The starting design is a 63-residue minibinder that lays two helices against a thioesterase from Prevotellaceae.

Target sequence: MRKIKNPWMDKEGYNCFGCSPDNPIGVHMEFFEDGDDIISFWKPQTHYQGWIDTMHGGILCTLIDEIAGWVIFRKLQTSGMTTHLEIRYKKPVMTTEPQITLRAHIAEQRRNLVTIEVTLENSKGEICTEGKATYFAFNKEKAKEMGFTSCELEGEELLPM

Starting binder sequence: HSEQEEKDLQIYLDLAEFMTNMMEAMTERYINEGLSEEIFKFYLLAYIFFLESLEDFLEDYLQ

Here is the predicted structure of the unmutated complex.
Amino acid sequence: MRKIKNPWMDKEGYNCFGCSPDNPIGVHMEFFEDGDDIISFWKPQTHYQGWIDTMHGGILCTLIDEIAGWVIFRKLQTSGMTTHLEIRYKKPVMTTEPQITLRAHIAEQRRNLVTIEVTLENSKGEICTEGKATYFAFNKEKAKEMGFTSCELEGEELLPM
Amino acid sequence: HSEQEEKDLQIYLDLAEFMTNMMEAMTERYINEGLSEEIFKFYLLAYIFFLESLEDFLEDYLQ
């Protein structure tokens, strides 16, 4: 399992709520690749609560949407847009939870439409939230014309074209 | 047309509305509000490439 470099750090205007380390109110996600899966480890905090000591469901949706986008960045080497996000809440996630784990993979692709399945587990390994995202992904070659660089692992070097 | 093809068409149509509204907003900001050429070009290319993808889908769908 290797950490994914953030391809957006030097882009003009970048201040993503999900992944920018410099967004003062962001959730500051980081991502790893493990075979076909993209993984993120995240620590809940009390200022993200909905009900007392319980994570706000909308914050969990943000985490799920963001990892789905990083599946597109890393696996398809392009960017895209969420078109539909379906969330199923199965167990509460406490703001006192020491760590949660999100895991995502491509389930299906039809032309530019990509279905990504996401699980969110508590520290006991119980699935608390499930997500299913539909993304529109730009063609990889067109994304280069739009200025998208590559999404690489830490220690990976650019290969000749 | 299959049920999935009809759902996919609706996704593309909803995106078309969204992207058109986005392009309109970014054009206004470029012309009147000092949006950088680099950011404007990013959104313009995104719009153009989305429309090309929509056209490709429609060619298959309308057969």

All structures and binding outcomes here come from computation, and none has been measured.

On the binder's first helix, Ile11, Tyr12, Leu15 and Met19 cover a strand surface formed by target Met81, Thr83, Leu113 and Phe136. The second helix sets Phe50 against target Phe136, Ala46 and Phe49 against target Phe138, and Phe42 and Leu45 against target Met146. Binder Asp8, Glu52 and Asp60 form salt bridges with target Arg110, Lys142 and Arg111, respectively. Each variant is made from, and compared with, the best design so far, called the incumbent. Residues belong to the binder unless marked as the target's.

What happens when L15F and F49S are made together?

Result: Predicted affinity is about unchanged, and the starting design stays. Phe15 keeps the leucine's partners, while Ser49 no longer reaches target Glu145 and Met146. Gains elsewhere, including a salt bridge from Asp56 to target Arg111, may offset the missing ring.

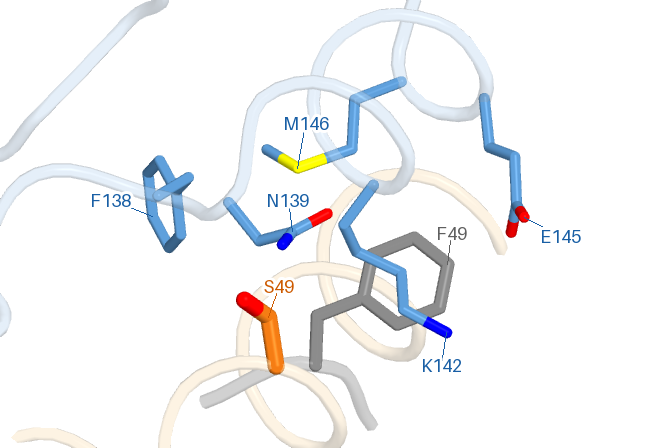
F49S is shown near target Phe138, Lys142, Glu145 and Met146, with the old side chain gray, the new one orange and target residues blue. These views use one predicted model apiece and draw its polar contacts as dashes; a bond that most other predictions lack is treated as absent in the text.

What if L15F is paired with F42I?

Result: This variant is predicted to bind more tightly and becomes the incumbent, carrying both changes forward. Phe15 lies on target Met81, Thr83 and Phe136, perhaps covering them more fully than leucine, and Ile42 retains target Met146. Neither change is tested alone, so they share the credit.

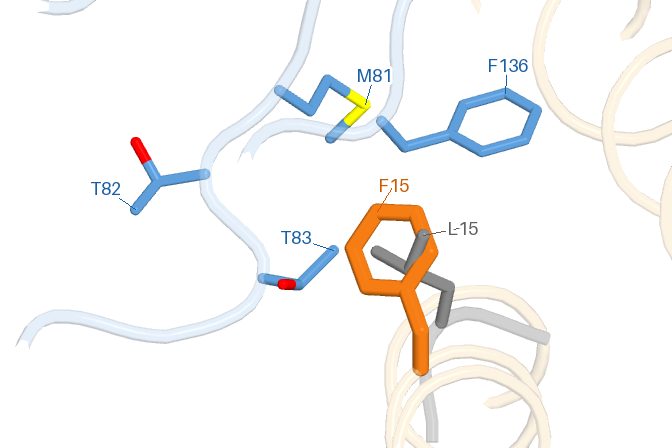
L15F is shown with target Met81, Thr83 and Phe136.

How does the combination F49S, F50R and S53L fare?

Result: The predicted effect is strongly negative, and the binder cannot be placed reliably. In the incumbent, all three positions touch target Phe136, and Ser53 hydrogen-bonds to target Asn112. Removing two rings and a hydroxyl plausibly dismantles this patch.

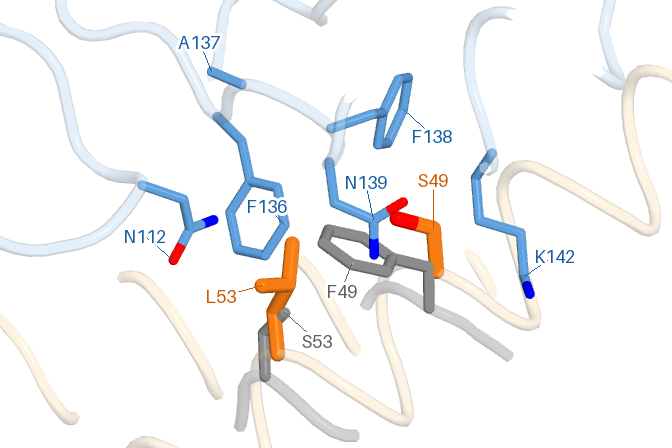
F49S and S53L are shown with target Asn112, Phe136 and Phe138.

And F49S with S53L, leaving Phe50 in place?

Result: Predicted affinity again falls sharply. Ser49 keeps only target Phe138 and Lys142, and Leu53 touches target Asn112 without the hydrogen bond. Since F49S is tolerated in the first variant, suspicion falls on S53L or the pairing, although the backgrounds differ.

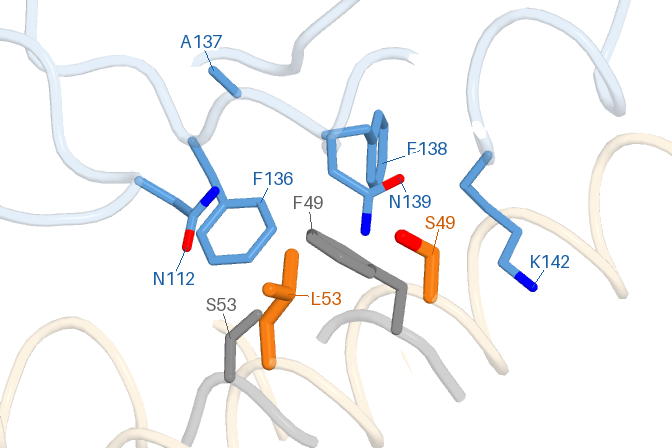
F49S and S53L appear beside target Asn112, Phe136 and Lys142.

What do E38S and F50R do?

Result: Together they are predicted to be very damaging. Ser38 gains a hydrogen bond to target Glu12, but Arg50 only grazes target Phe136, where the phenylalanine rested. Putting a charge in place of a ring on this hydrophobic surface is the likelier cause.

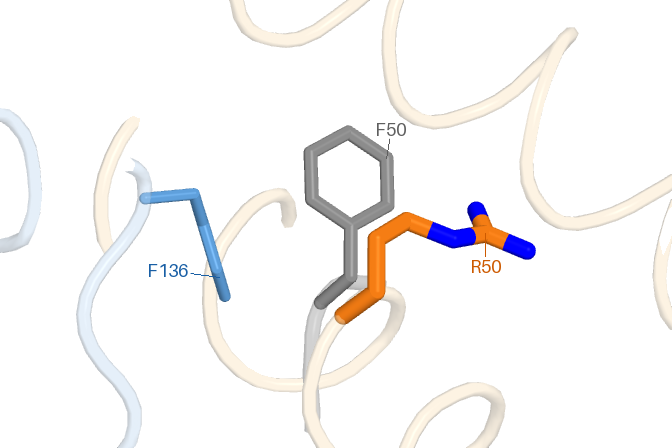
F50R is shown with target Phe136.

How does the design respond to A46G and F50N?

Result: It is predicted to bind far more weakly. Gly46 scarcely reaches the alanine's partners, target Phe138 and Met146, and Asn50 all but loses target Phe136. Both changes remove nonpolar surface, and glycine may also loosen the helix.

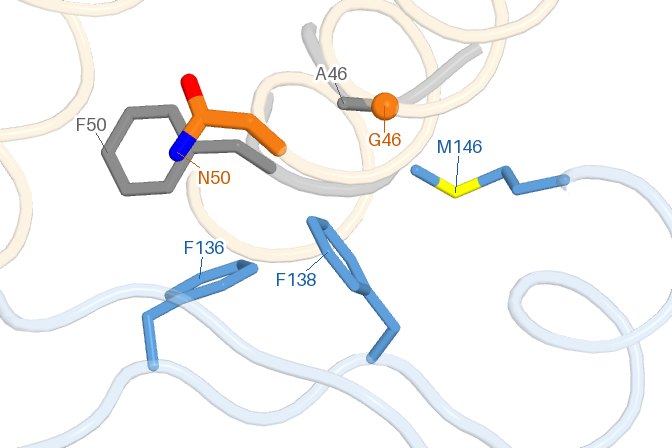
A46G and F50N are shown with target Phe136, Phe138 and Met146.

What comes of F49Y with F50W?

Result: Predicted affinity falls. Tyr49 adds a hydrogen bond to the backbone of target Asn139 but leaves target Asn112, while Trp50 stays on target Phe136. Ile11 loses target Thr83, suggesting that the larger rings alter how the binder sits.

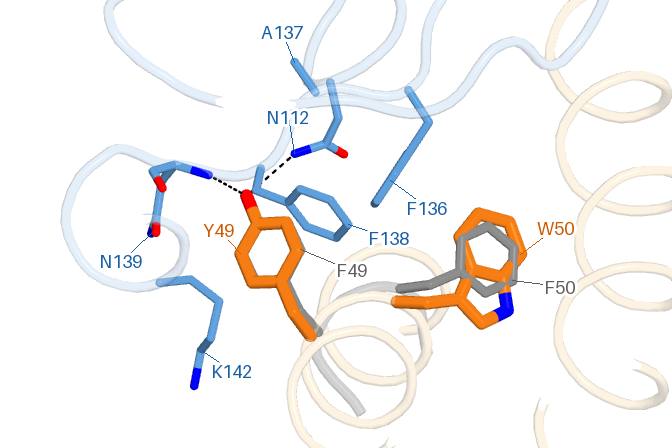
F49Y and F50W are shown with target Phe136, Phe138 and Asn139.

What if T20D accompanies F49S and S53L?

Result: The predicted effect is heavily negative, with no dependable binding arrangement. Thr20 has no lasting target contact in the incumbent, and aspartate there fails to rescue a pair of changes already predicted to be damaging.

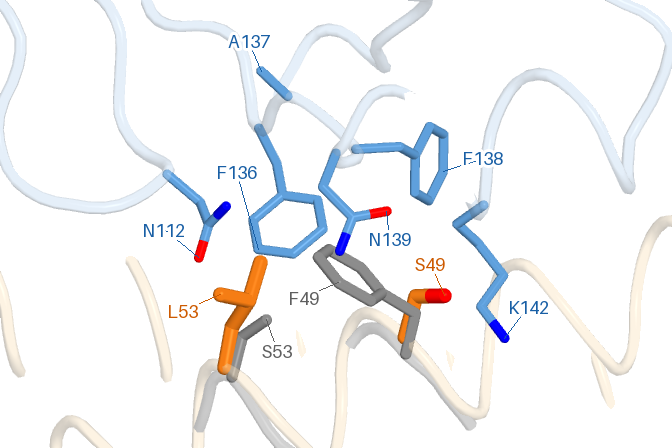
F49S and S53L are overlaid on the earlier design's pose, near target Asn112, Phe136 and Phe138.

How do Q4Y, M19V and M22F, all on the first helix, perform?

Result: Predicted affinity drops steeply. Tyr4 still rests on target Arg110, but Val19 and Phe22 largely give up target Met81. The flexible methionines may reach that residue in a way that a short branch or a rigid ring cannot.

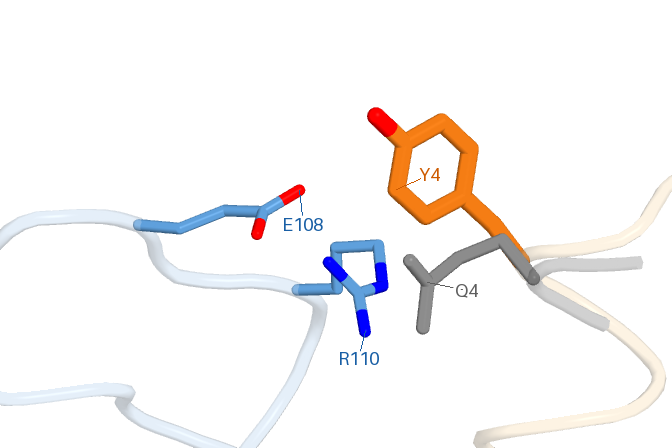
Q4Y is shown with target Glu108 and Arg110.

What is the effect of I42V and L45F?

Result: The variant is predicted to bind more weakly. Val42 keeps target Met146. Leu45 spans target Lys142, Glu145 and Met146, whereas Phe45 meets only the glutamate, so the ring seems a poorer fit against this target helix.

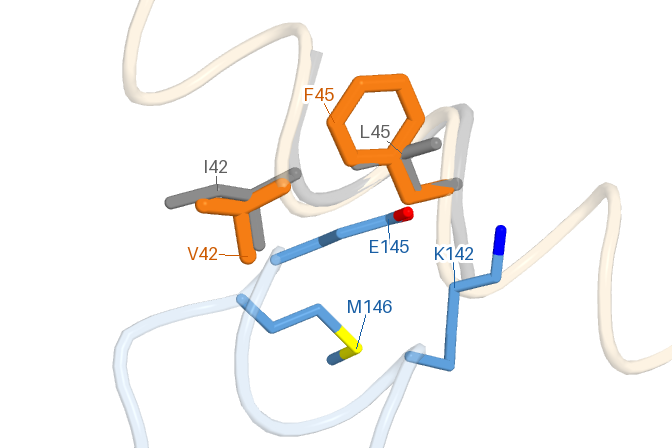
L45F and I42V are shown with target Lys142, Glu145 and Met146.

What about F18A together with L45A?

Result: The pair is predicted to be severely damaging, and the binder's placement becomes uncertain. In the incumbent, Phe18 touches target Met81 and Leu45 leans on the helix bearing target Met146. Alanines probably thin the packing of both binder helices at once.

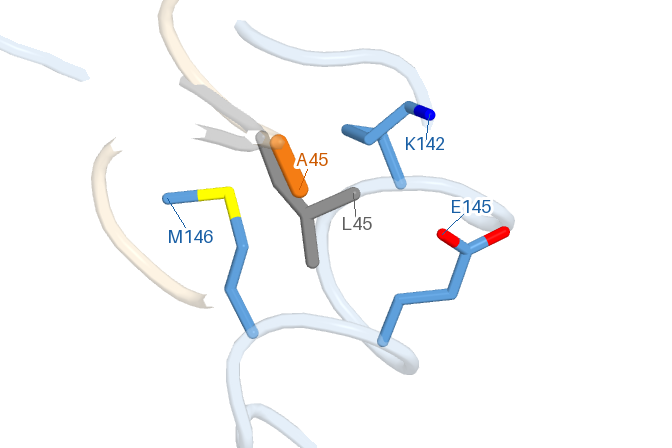
L45A is overlaid on the earlier design's pose, near target Lys142, Glu145 and Met146.

Where do F49V and D56W lead?

Result: They are predicted to be tolerated, with no clear gain, so the incumbent stays. Val49 holds target Phe136, Phe138 and Lys142 but loses target Asn112 and Asn139. Trp56 lies against target Arg111, which the aspartate hardly reached, and this may compensate.

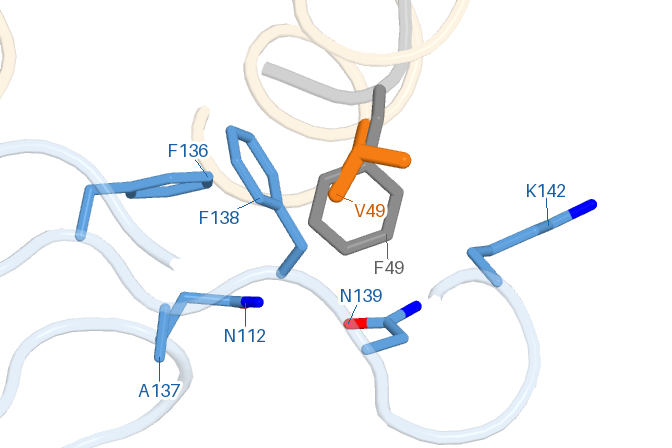
F49V is shown with target Phe136, Phe138 and Lys142.

How does a variant with Q4R, Y12S and F49Y compare?

Result: It is predicted to bind much more weakly. Arg4 forms a salt bridge with target Glu108 but sits near the like charge of target Arg110, and Ser12 nearly loses target Leu113. Repulsion and lost packing may outweigh the hydrogen bonds Tyr49 makes to target Asn112 and the target Asn139 backbone.

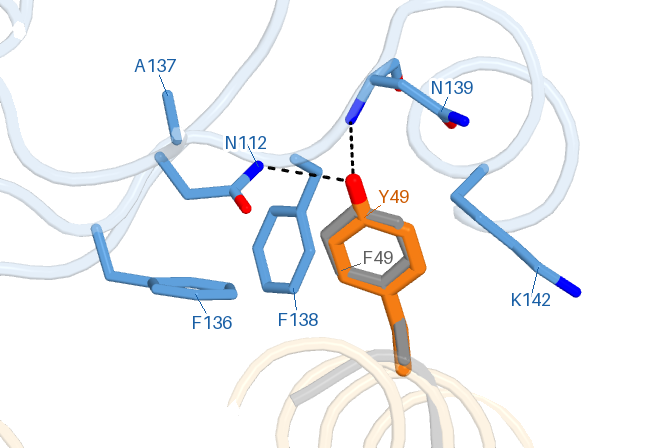
F49Y is shown with target Asn112, Phe138 and Asn139.

What follows from D8Y, I11N and A46V?

Result: Predicted affinity falls a long way. Tyr8 trades the salt bridge with target Arg110 for a hydrogen bond to target Glu108. Asn11 hydrogen-bonds to target Thr83 but loses target His84, and Val46 keeps the alanine's partners. Asp60 also loses its salt bridge to target Arg111, and the new polar contacts apparently do not repay these losses.

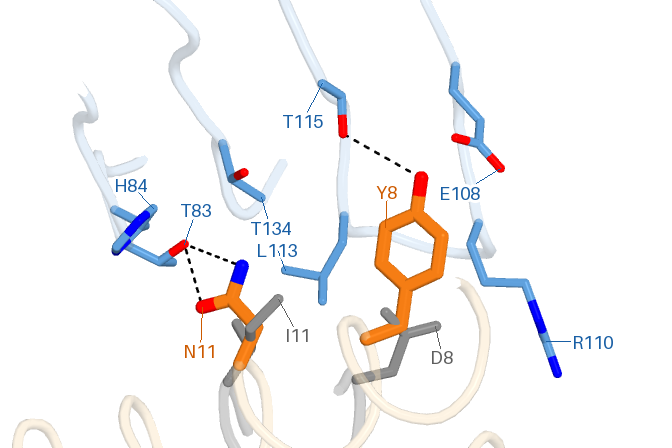
D8Y and I11N are shown with target Thr83, His84, Glu108 and Arg110.

What happens with L45V and A46L?

Result: The predicted effect is negative. The shorter Val45 loses target Met146, while Leu46 touches target Phe138 and Met146 just as alanine does. Reduced reach at 45 or crowding at 46 could be responsible.

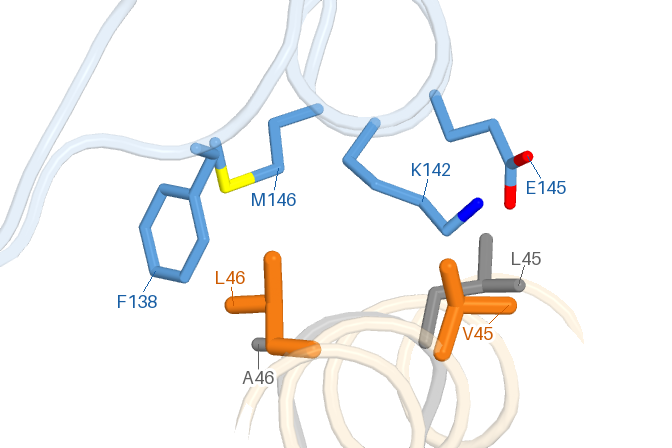
L45V and A46L are shown with target Phe138, Lys142, Glu145 and Met146.

How do I11L, F18L and A46S fare?

Result: They are predicted to be highly damaging, leaving no trustworthy model of the complex. The original side chains touch separate patches, around target Thr83, Met81 and Phe138, respectively. Modest shifts in shape and polarity may add up, but there are no new contacts to confirm this.

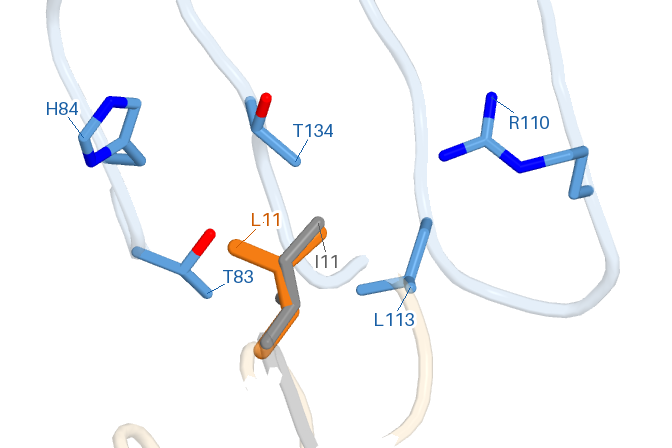
I11L is shown with target Thr83, His84 and Leu113.

What do Q10K, E38S and I48E bring?

Result: Predicted affinity rises, and all three changes pass into a new incumbent. Ser38 hydrogen-bonds to target Glu12, which Ser36 and Ile39 now engage too. Removing a glutamate near this acidic residue plausibly eases repulsion. Positions 10 and 48 have no stable target contact before or after, so any contribution from them is unexplained. The outcome also points to F50R as the liability in its earlier pairing with E38S.

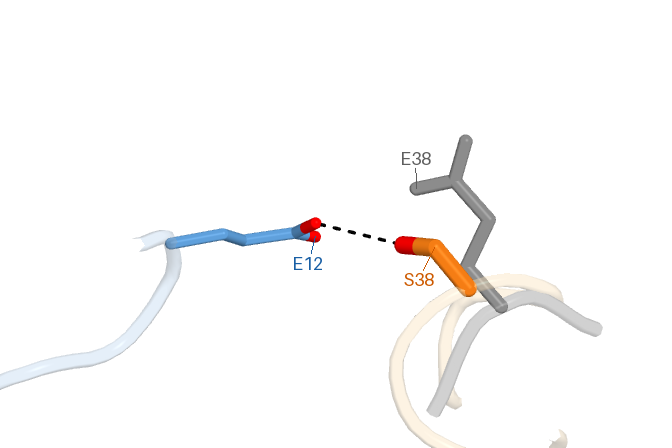
E38S is shown with target Glu12.

What is the outcome of I11V, F49L and D56S?

Result: The variant is predicted to bind far more weakly. Val11 loses target His84, and Leu49 loses target Asn112, Phe136 and Asn139. A new hydrogen bond from Ser56 to target Arg111 seems too little to replace that packing.

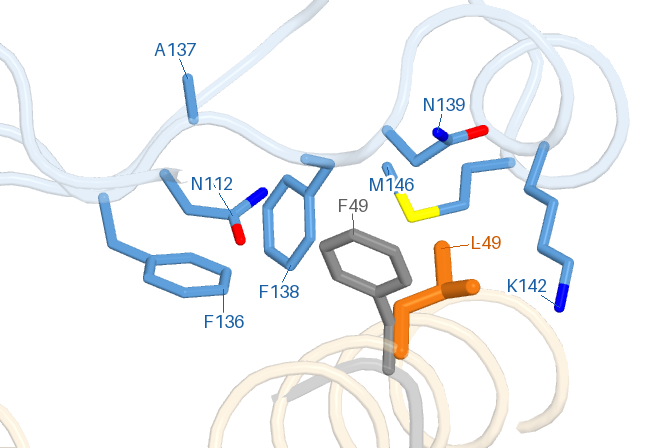
F49L is shown with target Asn112, Phe136, Phe138 and Lys142.

The best design overall carries Q10K, L15F, E38S, F42I and I48E. It is predicted to bind far more tightly than the start, and its interface is modelled with confidence.

Final binder sequence: HSEQEEKDLKIYLDFAEFMTNMMEAMTERYINEGLSESIFKIYLLAYEFFLESLEDFLEDYLQ

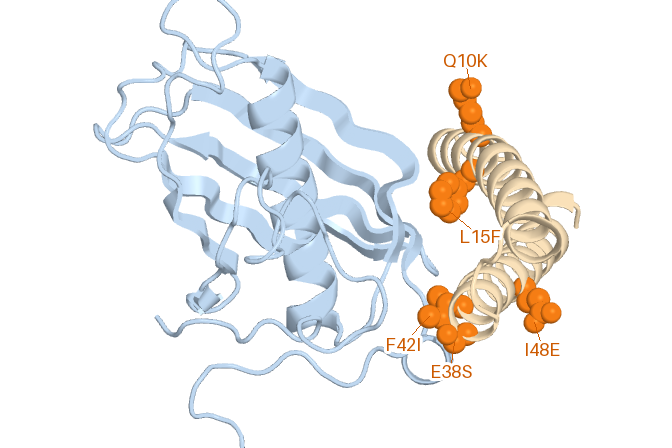
The whole final complex is shown with the target pale blue, the binder pale orange and side chains that differ from the start as orange spheres.

What does this target want from a binder?

The predictions favor a closely fitted hydrophobic face, though every variant combines changes, so single-position preferences are inferences. On the first helix, that means branched Ile11 and aromatic Tyr12 and Phe15 over the target's strands, with flexible Met19 and Met22 on target Met81 and Phe18 retained. On the second, it means Phe50 on target Phe136, small Ala46 against target Phe138, and aliphatic Ile42 and Leu45 on target Met146. Phe49 makes broad contact, although serine or valine is tolerated there in some combinations.

Around this face, the predictions favor small hydrogen-bonding side chains, Ser53 for target Asn112 and Ser38 for target Glu12, and acidic Asp8 and Asp60 opposite target Arg110 and Arg111. They disfavor combinations that put polar residues at 11 or 50, leucine at 53 or a positive charge beside target Arg110, or that resize 45 and 46. In these models, an extra hydrogen bond generally does not make up for lost hydrophobic packing.